Scientist: The target is gas vesicle protein GvpL/GvpF from Bacillales.

Target sequence: MQISLAEAVALRSVISRRIQELINERSEIAVVSVPQGEKYEKPNRTVEALTAEMNEVRTHFRKLDIEMAKANIQHTFEWDQQPITIMEAIELAKQMRGELRDLKELAARKKQDYSPHYGDVVMVEYALYDPDLYREKAKKWERKVNRLSSLIEAQNHKVTFDFPPATFYLGE

Starting binder: SKKEKKKELKERLEELEDEAEELERKLQKLDRKKEELEEEYKKSGSEEVKREIRMVKLKMLEVVPDIGMVKMQIAKVKKALAAI

The predicted pose of the binder on its target:
Amino acid sequence: MQISLAEAVALRSVISRRIQELINERSEIAVVSVPQGEKYEKPNRTVEALTAEMNEVRTHFRKLDIEMAKANIQHTFEWDQQPITIMEAIELAKQMRGELRDLKELAARKKQDYSPHYGDVVMVEYALYDPDLYREKAKKWERKVNRLSSLIEAQNHKVTFDFPPATFYLGE
Amino acid sequence: SKKEKKKELKERLEELEDEAEELERKLQKLDRKKEELEEEYKKSGSEEVKREIRMVKLKMLEVVPDIGMVKMQIAKVKKALAAI
Repeated sequence: MQISLAEAVALRSVISRRIQELINERSEIAVVSVPQGEKYEKPNRTVEALTAEMNEVRTHFRKLDIEMAKANIQHTFEWDQQPITIMEAIELAKQMRGELRDLKELAARKKQDYSPHYGDVVMVEYALYDPDLYREKAKKWERKVNRLSSLIEAQNHKVTFDFPPATFYLGE
Repeated sequence: SKKEKKKELKERLEELEDEAEELERKLQKLDRKKEELEEEYKKSGSEEVKREIRMVKLKMLEVVPDIGMVKMQIAKVKKALAAI
């Protein structure tokens, strides 16, 4: 079954939740507690059967991660007049969002502010940069980050790969 | 205290029941969206619509286990309340 990177991201989350479901079910059916001398009904599924299914679903998870990593390394698009892989673009976007937060914090400071008293002296805090300039830098940076994110998302919908286990979850 | 514990469990139960209801509504909304897209696909045969159906199915597959987990937590809290 051919799936896109966007579908693969969603499927990865589905598989992760399925693994946790199986862990919980195995724990729930592992023991039974009944009054002494009373019979008990065996669960429909065994610990061994759940463990076997869990191993299969975990294998799907690892194989999907490998195929996504391959796709992220193998596919490029143009950014700042240079080729960039999807993998590098994702890390760059993460770094740029961190910088955006820092720029917004710098932009939020006052050029001059009065601190609480320190002993007998009123303290004045001076910004050693122009916060208004950084407000404008943050706006430009945000537009650039949003453009990068849009390009990554476009790649996620264009890039496809074969993942036969997807049929197990999607039924197609 | 016992009284404080009971109050905490009742507050937790209300939070869990609200969460379950929200998740059930989300699932119903996704199911209606899927049905709309399936009708559109019958008319158009569009590959883009087929991809949208897959994404909605994947979102529904995420929500169902979350509902199950919240309901299990509700049962545990009700059991704890009954023990007090």

All structures and binding outcomes here are computational estimates, and none has been measured.

Tighter or looser binding after the binder edit K79→R?

Colleague: Neither, really, in the prediction. Position 79 lies near the end of the binder's second helix, where neither lysine nor arginine makes a lasting contact with the target. The starting binder remains the working design.

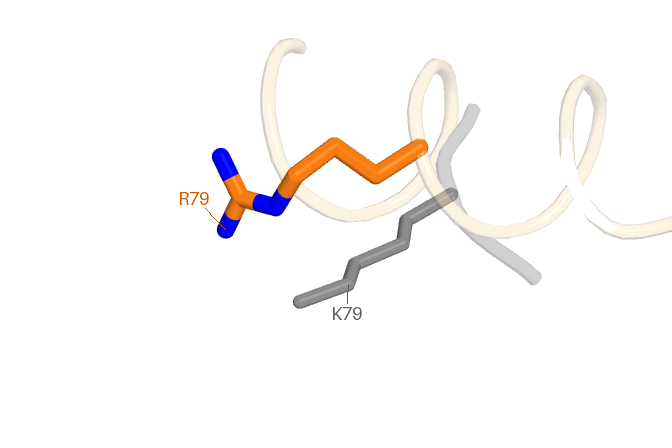
K79→R has no target residue near enough to draw; close-ups show the old side chain in gray, the new in orange and target residues in blue. In every panel, a dashed line is a polar contact in that particular model; the text counts only contacts that most of the models share.

Scientist: True or false: with L61→A, the binder no longer binds as well as the working design.

Colleague: True, it is predicted to bind less well. L61, on the same helix, rests against the target's V14. Alanine still touches that valine, but probably covers less of its hydrophobic surface. L61 stays.

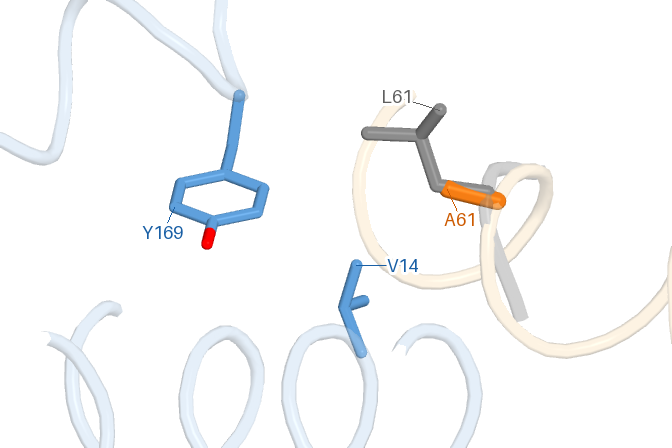
L61→A with target residues V14 and Y169.

Scientist: Does L58→F improve complementarity with the target?

Colleague: No, predicted binding worsens sharply. L58 nestles among the target's E7, A10, L11 and L170, a largely nonpolar patch. With phenylalanine there is no reliable placement of the binder, which suggests the ring is too bulky or rigid for that space. The edit is dropped.

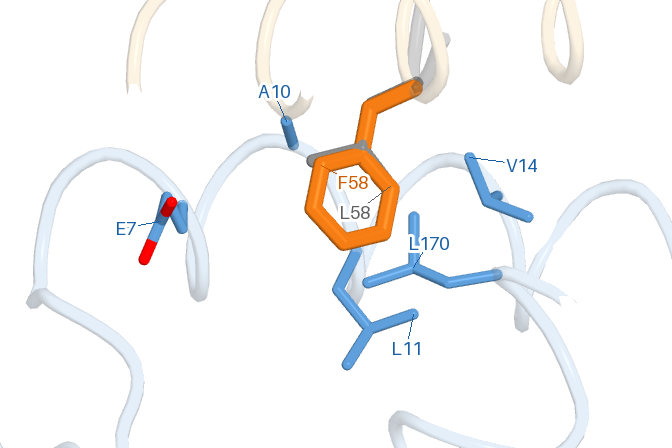
L58→F with target residues E7, A10, L11, V14 and L170.

Scientist: If P65→G were made, would binding suffer?

Colleague: Yes, it is expected to. The proline lies against the target's R17 and E21, whereas glycine only grazes E21. Having no side chain, it presumably leaves that surface uncovered, so P65 is kept.

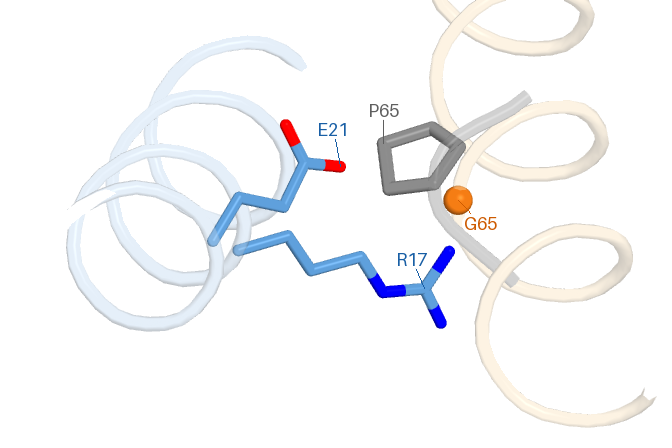
P65→G with target residues R17 and E21.

Scientist: Should I prioritize E62→Y when choosing which binders to make?

Colleague: Yes, predicted binding rises. E62 hydrogen-bonds to the target's S13 and forms a salt bridge with its R17. Tyrosine gives up both bonds, but still lies against both residues and hydrogen-bonds to R17. Its broad ring may cover this stretch of helix better. Elsewhere, binder K57 gains contact with target L170, including a backbone hydrogen bond, and binder L61 reaches target Y169. Y62 joins the working design.

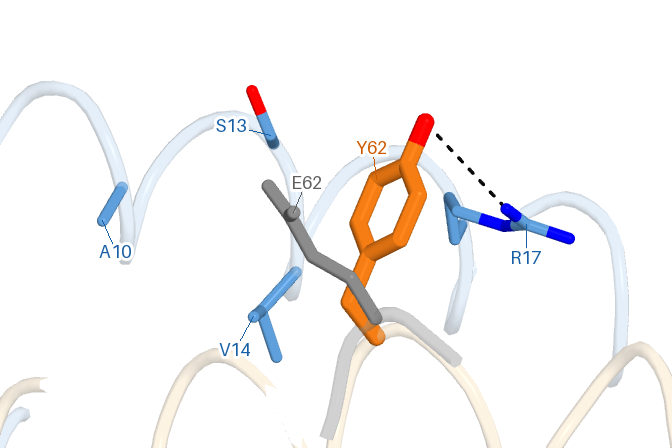
E62→Y with target residues A10, S13, V14 and R17.

Scientist: Would K76→G be a gain or a loss?

Colleague: Neither one, as modelled. K76, toward the far end of the binding helix, forms a salt bridge with the target's E28, and glycine makes no stable contact. An ion pair at the edge of an interface may add little because water competes for both charges. The working design keeps K76.

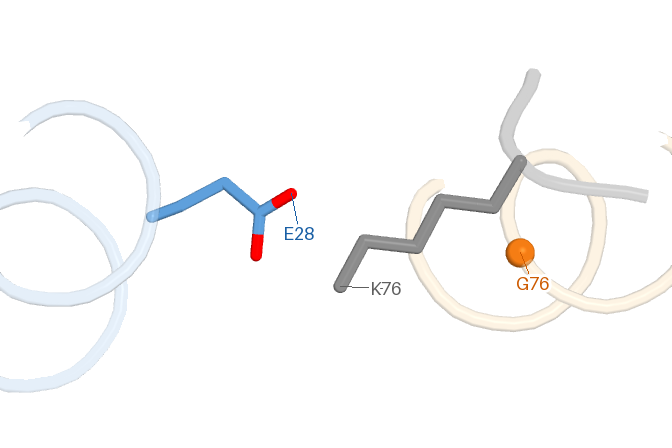
K76→G with target residue E28.

Scientist: Tighter or looser after P65→L?

Colleague: Tighter, by prediction. In the working design, proline touches only the target's E21, while leucine spans R17, R18 and E21. Those residues have charged tips, but their hydrocarbon stems offer a surface that plausibly suits leucine. Replacing proline may also steady the helix. Binder M55 picks up target A10, and binder M69 picks up R17 and E21, although K57 loses its backbone hydrogen bond. L65 is carried forward.

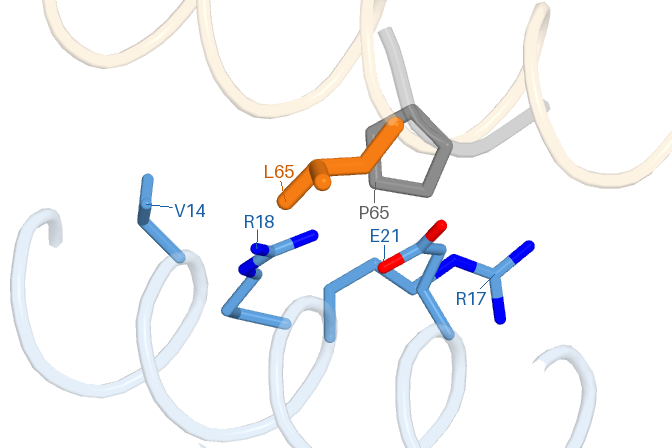
P65→L with target residues V14, R17, R18 and E21.

Scientist: True or false: with R54→H, the binder no longer binds as well as the working design.

Colleague: True, computed binding falls. R54 reaches both ends of the target chain, forming salt bridges with E7 and E172 and a hydrogen bond to the backbone of Q2. Histidine keeps the packing and hydrogen-bonds to both glutamates, but loses the salt bridges and the Q2 bond. It is shorter and mostly uncharged, which likely explains the decline. A new salt bridge from binder K50 to target E172 and a contact from binder M72 to target E28 don't make up for it. R54 stays.

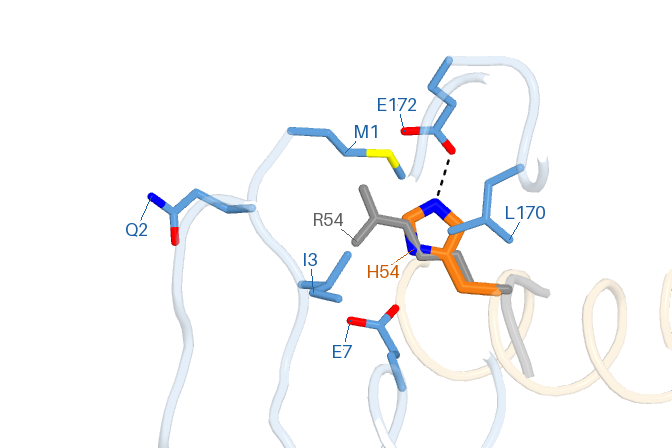
R54→H with target residues M1, Q2, I3, E7, L170 and E172.

Scientist: Does L58→V improve the fit to the target?

Colleague: No, predicted binding is much worse. Leucine now contacts the target's E7, A10, L11, V14 and L170, while the valine mutant has no trustworthy bound arrangement. Valine is shorter and less suited to helices, so being hydrophobic is apparently not enough. L58 is retained.

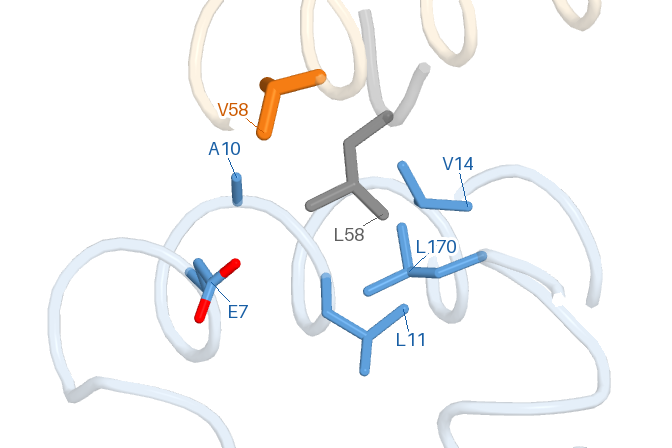
L58→V with target residues E7, A10, L11, V14 and L170.

Scientist: If R51→H were made, would binding suffer?

Colleague: No, it is predicted to improve. R51, at the near end of the binding surface, forms a salt bridge with the target's E7. Histidine instead touches and hydrogen-bonds to both E7 and H157, so its compact polar ring may help by linking two target helices. Binder K57 regains its bond to the backbone of target L170, though R54 loses contact with target M1, and L58 with target E7. The working design takes on H51.

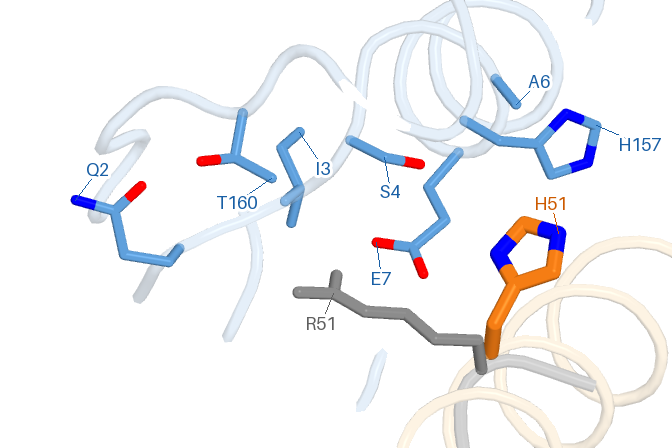
R51→H with target residues including S4, A6, E7 and H157.

Scientist: Should I prioritize L58→R?

Colleague: No, predicted binding falls steeply. Leucine is surrounded by the target's A10, L11, V14 and L170, and the arginine mutant can't be placed with confidence. Burying a long, charged side chain among those nonpolar groups is probably costly. The working design is unchanged.

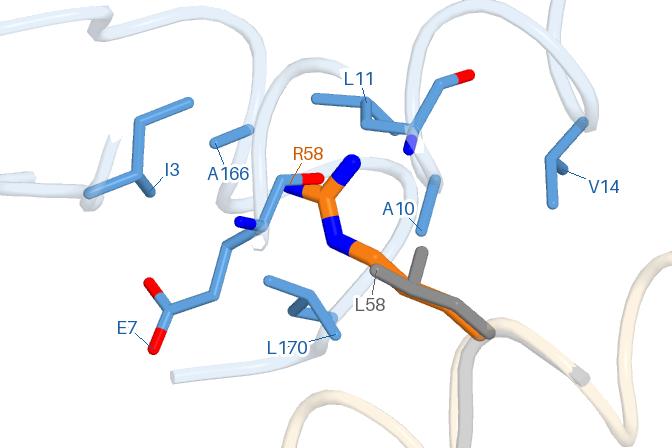
L58→R laid onto the earlier design's pose, with target residues including A10, L11, V14 and L170.

Scientist: Would H51→F be a gain or a loss?

Colleague: A large predicted loss. Histidine hydrogen-bonds to the target's E7 and H157, and phenylalanine leaves no dependable complex to inspect. Both arginine and histidine can bond to E7, while phenylalanine cannot, so this site seems to need a polar group. H51 stays.

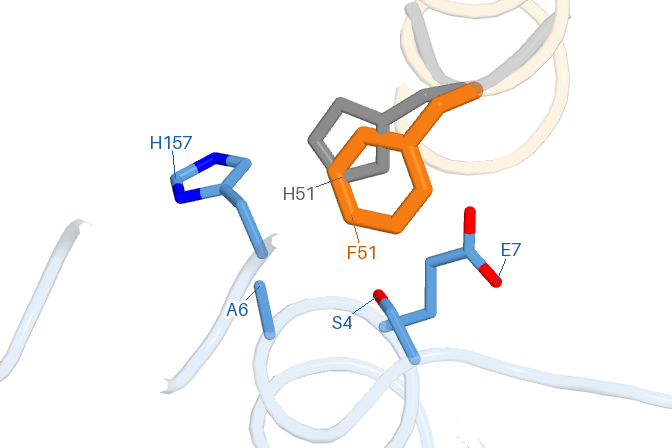
H51→F laid onto the earlier design's pose, with target residues S4, A6, E7 and H157.

Scientist: Tighter or looser after M69→R?

Colleague: Looser, according to the prediction. Methionine lies across the target's R17, Q20 and E21. Arginine loses that packing and puts a positive charge near R17, which likely repels it. Binder M72 also shifts from target N24 to E28. M69 is kept.

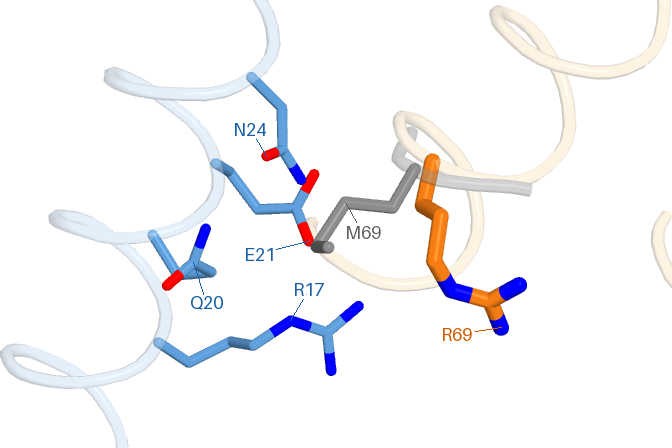
M69→R with target residues R17, Q20, E21 and N24.

Scientist: True or false: with R54→I, the binder no longer binds as well as the working design.

Colleague: True, it is predicted to bind far less well. Arginine bonds to the target's E7, E172 and Q2 backbone, and the isoleucine mutant yields no convincing complex. Isoleucine can make none of those bonds, which may be why it fares worse than histidine did. The edit is discarded.

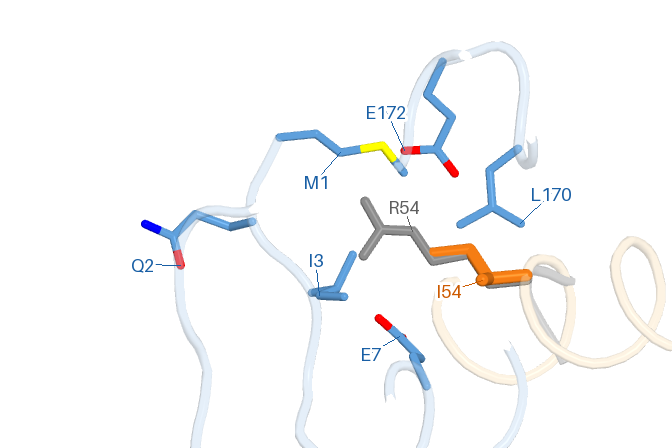
R54→I laid onto the earlier design's pose, with target residues M1, Q2, I3, E7, L170 and E172.

Scientist: Does L58→Q improve complementarity?

Colleague: No, modelled binding worsens greatly. Glutamine is close to leucine in size, but would bring a polar amide against the target's A10, L11, V14 and L170, and no credible binding position emerges. Together with the other edits here, that suggests both shape and hydrophobicity matter. L58 remains.

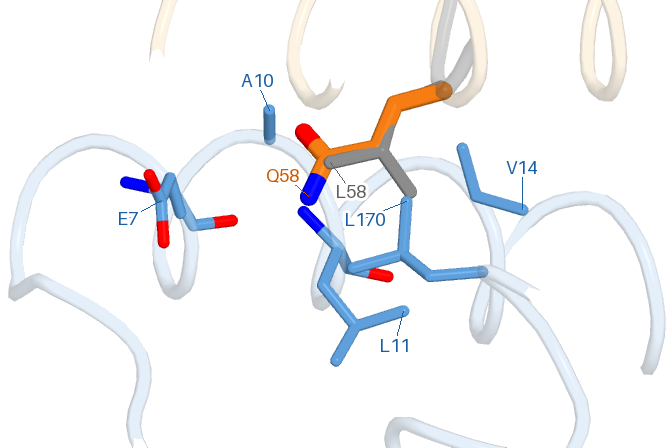
L58→Q laid onto the earlier design's pose, with target residues E7, A10, L11, V14 and L170.

Scientist: If K76→E were made, would binding suffer?

Colleague: Yes, severely in the prediction. Lysine lies against the target's E28 and pairs with its charge, while the glutamate mutant has no well-defined bound position. Since glycine was tolerated earlier, repulsion from E28 is a likelier cause than the missing salt bridge, though there are no mutant contacts to confirm it. K76 stays.

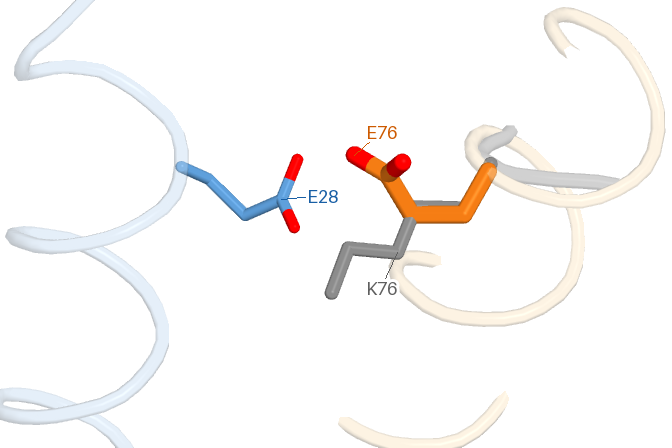
K76→E laid onto the earlier design's pose, with target residue E28.

Scientist: Which design comes out best overall?

Colleague: The one carrying E62→Y, P65→L and R51→H. It is predicted to bind far better than the starting binder, with a confidently modelled interface.

Final binder: SKKEKKKELKERLEELEDEAEELERKLQKLDRKKEELEEEYKKSGSEEVKHEIRMVKLKMLYVVLDIGMVKMQIAKVKKALAAI

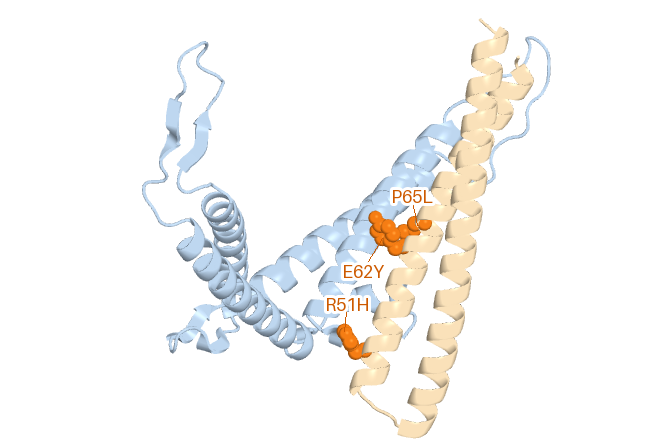
The whole final complex, with the target in pale blue, the binder in pale orange and side chains that differ from the start as orange spheres.

Scientist: So what does this target want from a binder?

Colleague: The predictions favor a long helix with leucine at 58, fitted against the target's A10, L11, V14 and L170, and leucine at 61 covering its V14 and Y169. Larger, smaller, polar and charged replacements at 58 all fare badly.

On one side of that core, they favor polar partners: histidine at 51 for the target's E7 and H157, and arginine at 54 for its E7, E172 and Q2 backbone. On the other, they favor substantial uncharged side chains, with Y62, L65 and M69 lying around the target's R17 and neighboring helix surface.

Avoid purely hydrophobic residues at 51 and 54, shrinking 61 or 65, a positive charge at 69 beside target R17, and a negative charge at 76 beside target E28. The salt bridge at 76 itself appears dispensable, and lysine and arginine look interchangeable at 79.